Designing a nanobody against an S1-like domain-containing protein

How does a binder grip a small nonpolar patch ringed by charges? This site, on an S1-like domain-containing protein from Akkermansiaceae, spans a short helix and nearby loops and strands, where proline, valine and leucine lie among lysines and aspartates. Covering nonpolar surface is generally favorable, but taking water away from a charge is costly unless a partner replaces it.

Target sequence: MKLYPYQTVQAVAVIAERIADTAFRATLPNGKTTVAFVEKKNAPLRDVLKPGDRVNVTICPADFDRARVDGLAE

Starting nanobody (VHH) sequence: QLQLVESGGGLVQAGGSMRLSCAASGSFSRDLMGWHRQAPGKQRELVAAIGGEKTYYDDSVKGRFTISRDNTKNTVYLQMNSLKVEDTAVYYCARITRISGVLYYYWGQGTQVTVSS

Modelled complex:
Amino acid sequence: MKLYPYQTVQAVAVIAERIADTAFRATLPNGKTTVAFVEKKNAPLRDVLKPGDRVNVTICPADFDRARVDGLAE
Amino acid sequence: QLQLVESGGGLVQAGGSMRLSCAASGSFSRDLMGWHRQAPGKQRELVAAIGGEKTYYDDSVKGRFTISRDNTKNTVYLQMNSLKVEDTAVYYCARITRISGVLYYYWGQGTQVTVSS
């Protein structure tokens, strides 16, 4: 939680496709698409994530177009 | 059953070197292996990881630590050189593997590394 420590949303997103070395298009529970980025501290996930994988993400409510990947969802 | 057993930790003086080993049950040649550490009062953080031929290092350890693996022994290593007091932590081996389409994270029990000045 780096940009908006007081107003963030946590959700489980489903990876849809890779769009960059560090970023994936993903689907949120409400059906909307976001860009899920994988920070360097989670760099190993960048190489293993595939469509259908479930990840925990943190989203700023003011910017649902981007989400930070926090790890694999159970 | 996927098991990870760390060894090689202990006490070392600042500036010294230490090698950690992590033995994995079953073949891990297709898995992503790594080391994380957790100092008292801090969150667990990635130190290094290796998958295929690609390696990852935290900036605080680049140039000092080297991750490697021996697929014939199902063992991953962390060579730690130029150790600093701030490297003191419990070091955990981690394994990311896909089973029946689902990714799983597995952790070892941890090994204590203590760097004294």
């Amino acid at each position: 939680m780096k940009l908006y420590p007081y107003q963030t949303v946590q959700a489980v997103a489903v990876i849809a496709e890779r769009i960059a070395d560090t970023a994936f298009r993903a689907t949120l529970p409400n059906g909307k698409t976001t860009v899920a980025f994988v920070e360097k501290k989670n760099a190993p996930l960048r190489d293993v994530l595939k469509p259908g994988d479930r990840v925990n993400v943190t989203i700023c409510p003011a910017d649902f177009d981007r989400a930070r990947v926090d790890g694999l969802a159970e | 059953q996927l098991q990870l057993v760390e060894s090689g930790g202990g006490l070392v003086q600042a500036g010294g070197s230490m090698r950690l080993s992590c033995a994995a049950s079953g073949s891990f040649s297709r898995d992503l292996m790594g080391w994380h550490r957790q100092a008292p009062g801090k969150q667990r953080e990635l130190v290094a990881a290796i998958g295929g031929e690609k390696t990852y290092y935290d900036d605080s350890v680049k140039g000092r630590f080297t991750i490697s693996r021996d697929n014939t022994k199902n063992t991953v290593y962390l060579q730690m050189n130029s150790l600093k007091v701030e490297d003191t932590a419990v070091y955990y081996c981690a394994r990311i593997t896909r089973i029946s389409g689902v990714l799983y994270y597995y952790w070892g029990q941890g090994t204590q590394v203590t760097v004294s000045s």

All structures and binding outcomes here are computed rather than measured. Numbering runs sequentially along each chain and follows no antibody scheme. Target residues are labelled as such; all others belong to the binder, whose variable loops are CDR1, CDR2 and CDR3. Each candidate is made from the best design so far and compared with it.

1. Problem: Y104 in CDR3 grazes target L72. Is Y104R predicted to bind at least as well as the starting design? Solution: Yes, it surpasses it in the prediction and is carried forward. Arginine still brushes target L72 and also just reaches target E74. Attraction to that acidic residue may explain the gain, although no salt bridge appears.

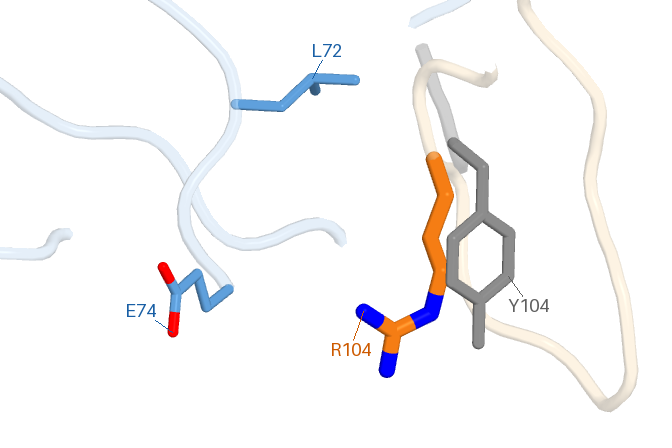
Y104R beside target L72 and E74, with the old side chain gray, the new one orange and target residues blue. Throughout, dashed lines are the polar contacts of just the one model drawn; the text goes by what most predictions agree on, which may be fewer bonds.

2. Problem: G101 in CDR3 makes marginal contact with target D53. Does G101N improve predicted binding? Solution: No, modelled binding is neither better nor worse, and glycine stays. Asparagine forms no lasting contact with the target, so its amide probably has little to contribute here.

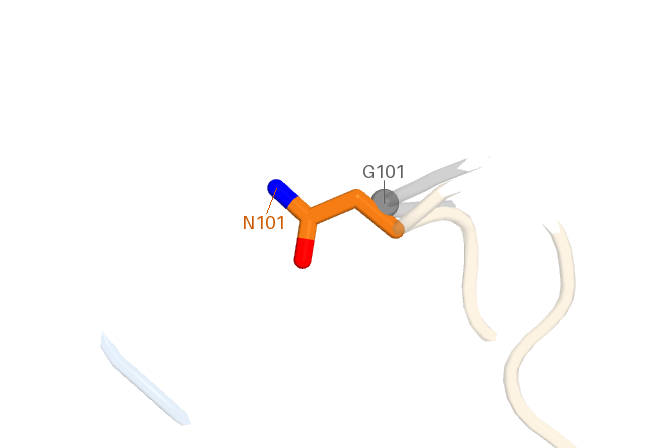
G101N, with no target residue near enough to draw.

3. Problem: I96 in CDR3 lightly touches L45 and V48 on the target helix. Is I96Q expected to outperform the best design so far? Solution: No, it is predicted to underperform by a wide margin. The candidate cannot be placed reliably on the target, so its contacts are unknown. Glutamine may put a polar amide where nonpolar surfaces meet, suggesting that even light contacts can mark a demanding position.

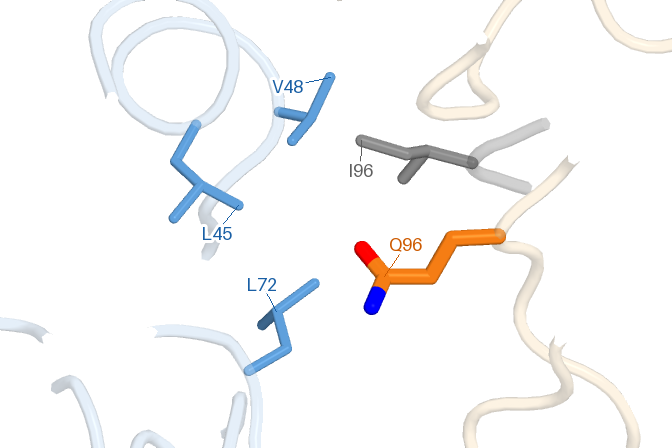
I96Q with target L45, V48 and L72.

4. Problem: L103 in CDR3 rests against target V48, D53 and L72. Does L103K leave predicted binding increased, decreased or unchanged? Solution: Greatly decreased in the prediction, with no dependable bound arrangement. Lysine might seem a partner for target D53, but the other neighbors are hydrocarbon side chains. They probably suit the branched, nonpolar leucine much better than a charge that needs water.

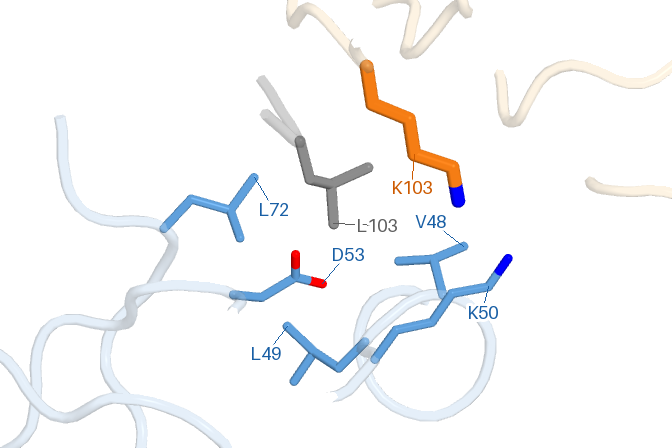
L103K laid onto the earlier design's pose, with target V48, L49, K50, D53 and L72.

5. Problem: Y56 in CDR2 lies against target A43 and P44 and hydrogen-bonds to target D47. Briefly, what does Y56Q do to predicted binding? Solution: It impairs it, and tyrosine stays. Glutamine keeps a hydrogen bond to target D47 but gives up the packing, and binder A49 also loses its contact with target P44. The ring's broad face seems to supply something that a hydrogen bond alone cannot.

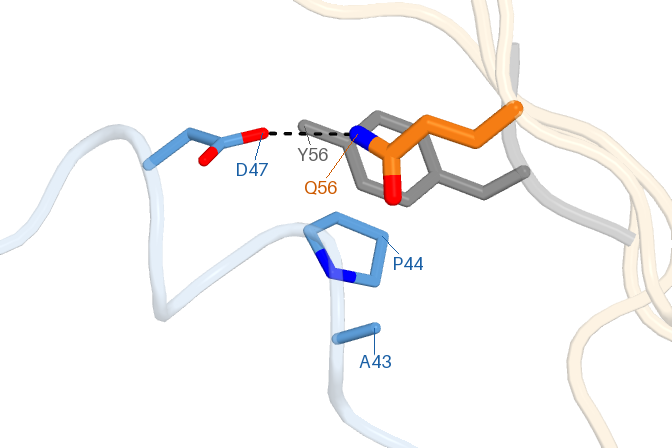
Y56Q with target A43, P44 and D47.

6. Problem: L32 in CDR1 sits against target P44. Is the L32V candidate predicted to be the better binder? Solution: Yes, it is predicted better, and V32 is carried forward with R104. Valine only skims target P44 and V48, so tighter contact does not explain the gain. Perhaps the shorter side chain lets its neighbors settle more comfortably around the helix.

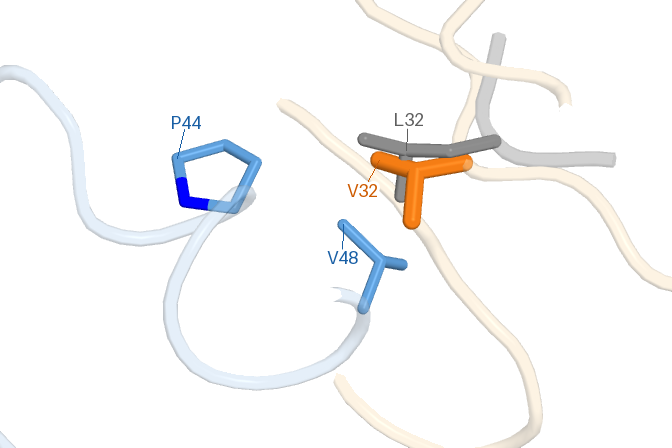
L32V with target P44 and V48.

7. Problem: K54 in CDR2 forms a salt bridge with target D47. If the bar is to match the best design so far, does K54H clear it? Solution: No, its predicted binding falls short. Histidine presses against target D47 and hydrogen-bonds to it, while binder V32 and I96 gain packing with target V48 and P44, respectively. Histidine is mostly uncharged at neutral pH, and these additions apparently cannot repay the lost charge pair.

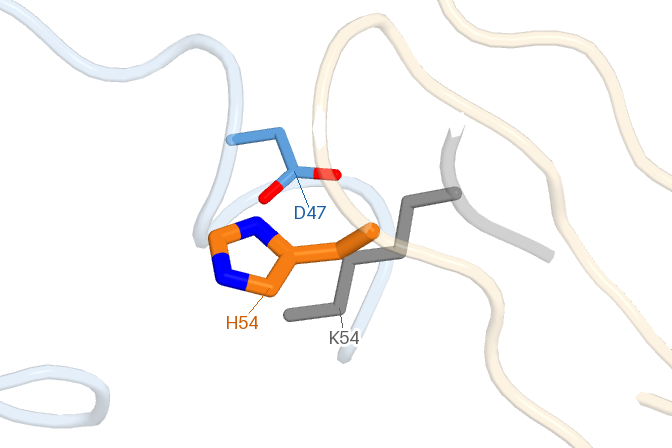
K54H with target D47.

8. Problem: Y57 in CDR2 has no persistent contact with the target. Does Y57H represent an improvement in modelled binding? Solution: No, it is a predicted regression. Histidine makes no lasting contact either. Binder I96 gains packing with target P44, but Y56 loses both its packing there and its hydrogen bond to target D47. The harm may therefore be indirect, passed through the neighboring tyrosine.

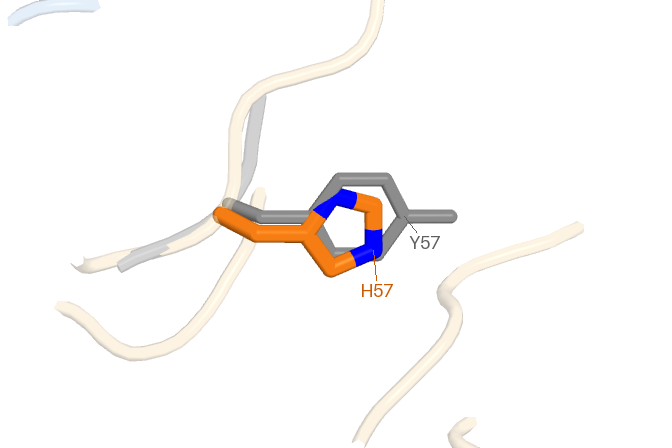
Y57H, with no target residue close enough to show.

9. Problem: G51 in CDR2 does not consistently touch the target. Is it fair to expect G51L to outperform the best design so far? Solution: Yes, it is computed to bind better, and L51 is carried forward with V32 and R104. Leucine just reaches target D47 and V48, while binder A49 no longer packs against target P44. The added side chain plausibly fills space beside the helix, though such light contacts leave the reason uncertain.

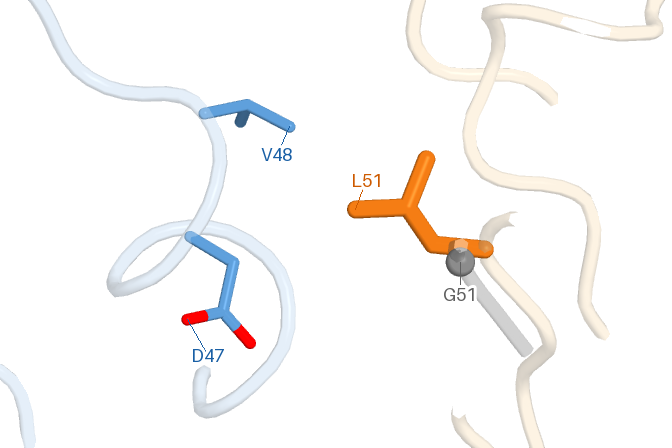
G51L with target D47 and V48.

10. Problem: L51 now brushes target D47 and V48. Is the predicted effect of L51T on binding an increase, a decrease or neither? Solution: A decrease, so leucine stays. Threonine grazes only target D47, although binder V32 gains packing with target V48 and binder A49 regains it with target P44. Leucine's longer, nonpolar reach probably suits this space better than a short, polar side chain.

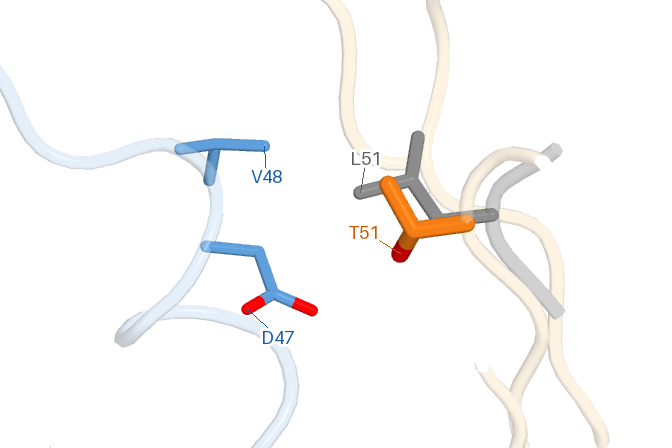
L51T with target D47 and V48.

11. Problem: I96 in CDR3 now has glancing contacts with target P44, L45, V48 and L72. In brief, how does I96R affect binding? Solution: It is predicted to impair it severely. No trustworthy complex emerges from which to read new contacts. Arginine is long and charged, and together with the glutamine result this suggests that the position needs a nonpolar side chain.

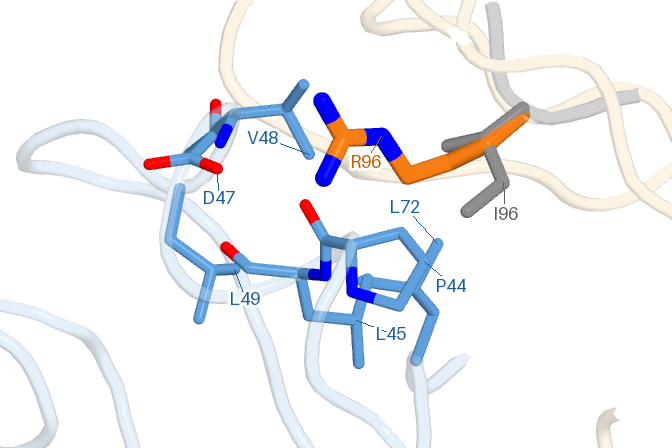
I96R laid onto the earlier design's pose, with target P44, L45, D47, V48, L49 and L72.

12. Problem: R98 in CDR3 forms a salt bridge with target D53, hydrogen-bonds to the backbone of target V48 and lies along target K50 despite their like charges. Is the R98W candidate predicted to be the better binder? Solution: No, it is predicted far worse, and its position on the target is unresolved. Tryptophan removes the possible repulsion, but its bulky, neutral ring cannot form the salt bridge, which likely matters more.

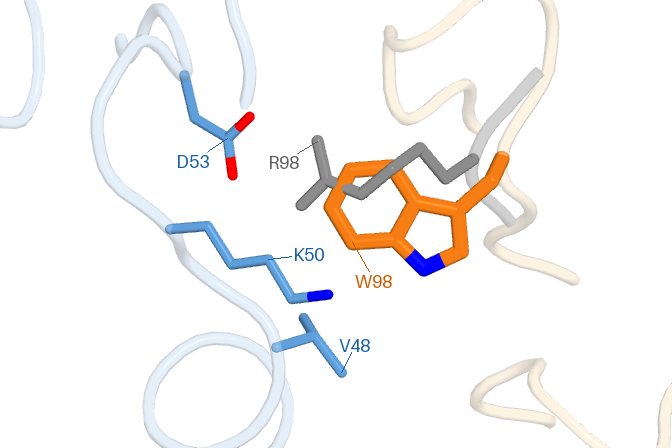
R98W laid onto the earlier design's pose, with target V48, K50 and D53.

13. Problem: Y105 in CDR3 leans on target L72. Is Y105N expected to bind at least as well as the best design so far? Solution: Yes, it matches it in the prediction, but without a gain tyrosine stays. Asparagine only grazes target L72, so the ring's packing appears to contribute little.

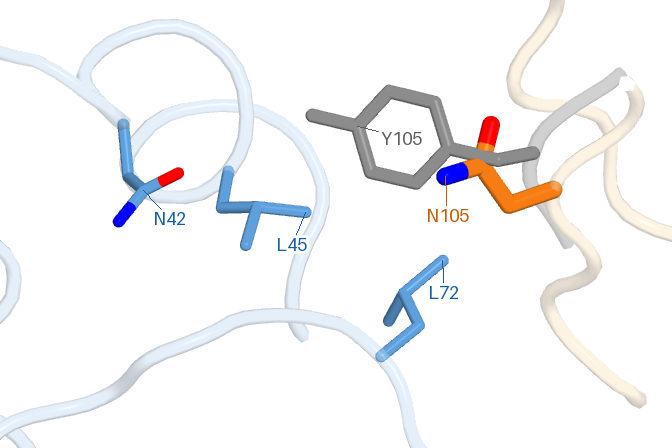
Y105N with target N42, L45 and L72.

14. Problem: Y57 in CDR2 now makes faint contact with target K40. Does Y57T improve predicted binding? Solution: No, it is neither better nor worse, and the change is not kept. Threonine has no regular contact with the target. The aromatic ring thus seems dispensable, and the earlier loss may be particular to histidine or to the design in which it is tested.

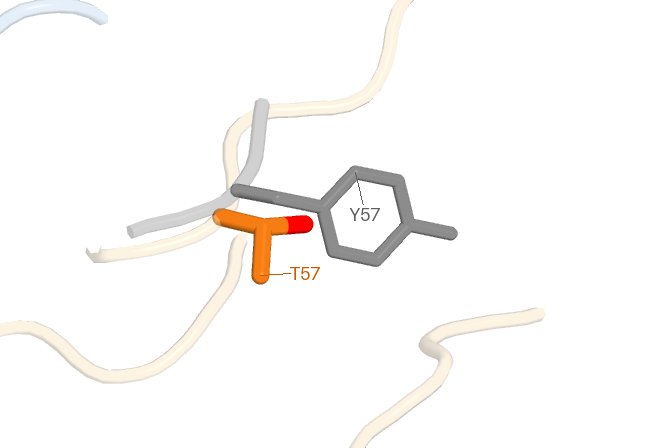
Y57T, with no target residue within drawing range.

15. Problem: R98 in CDR3 still engages target D53, target K50 and the backbone of target V48. Does R98N outperform the best design so far? Solution: No, it is predicted to bind far more poorly, and no reliable binding geometry is found. Asparagine can donate hydrogen bonds but is short and neutral. With tryptophan also disfavored, arginine's combination of reach and positive charge is the likely requirement.

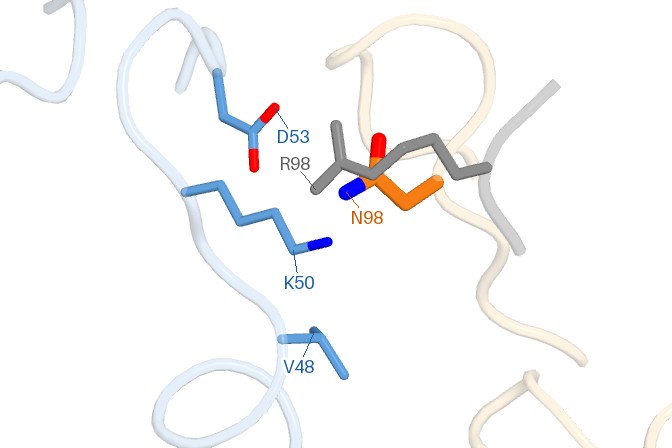
R98N laid onto the earlier design's pose, with target V48, K50 and D53.

16. Problem: L103 in CDR3 nestles against target V48, D53 and L72. With L103F, is predicted binding increased, decreased or unchanged? Solution: Sharply decreased in the prediction. Phenylalanine meets the same target residues, while binder R98 loses its packing against target K50. The contacts hardly explain so large a drop, but the bigger, flat ring may fit poorly and disturb the arginine.

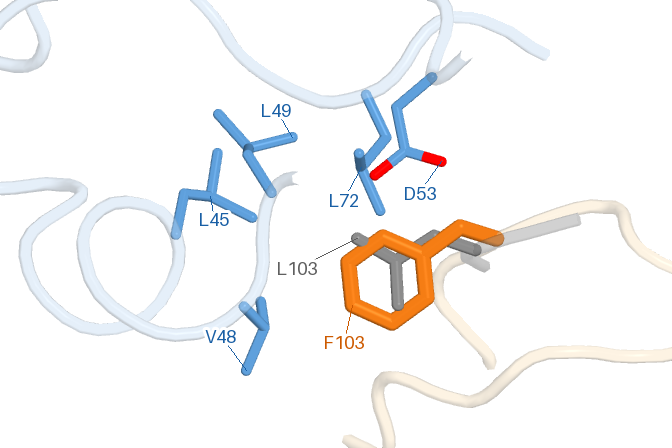
L103F with target L45, V48, L49, D53 and L72.

The best design overall is candidate 9, which carries L32V/G51L/Y104R. It is predicted to bind far better than the starting design, and its interface is modelled with confidence.

Final sequence: QLQLVESGGGLVQAGGSMRLSCAASGSFSRDVMGWHRQAPGKQRELVAAILGEKTYYDDSVKGRFTISRDNTKNTVYLQMNSLKVEDTAVYYCARITRISGVLRYYWGQGTQVTVSS

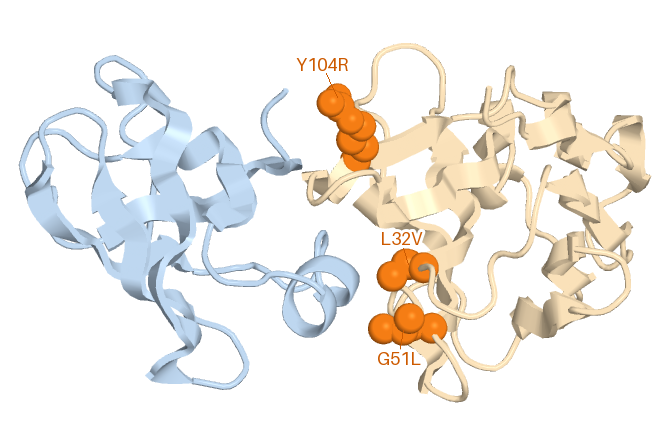
The whole final complex, with the target pale blue, the binder pale orange and the side chains of L32V/G51L/Y104R as orange spheres.

What does this target want from a binder? The predictions favor nonpolar cover over target P44 and V48, flanked by positive partners for its aspartates. The most sensitive positions tested lie in CDR3: isoleucine at 96 beside the helix, arginine at 98 reaching target D53 and the backbone of target V48, and leucine at 103 against target V48 and L72. In CDR2, they favor lysine at 54 to pair with target D47 and tyrosine at 56 to combine packing with a hydrogen bond. Framework L46 meets target K41 and P44, and framework D59 pairs with target K40, but neither is tested.

Around this core, the predictions prefer a compact valine at 32, a nonpolar leucine at 51 and arginine at 104, and they tolerate asparagine at 101 or 105 and threonine at 57. They argue against histidine at 54 or 57, removing the ring at 56, neutral replacements at 98, and polar or charged side chains in place of the nonpolar ones at 51, 96 and 103. At 103 even phenylalanine is disfavored, so shape appears to matter along with nonpolar character.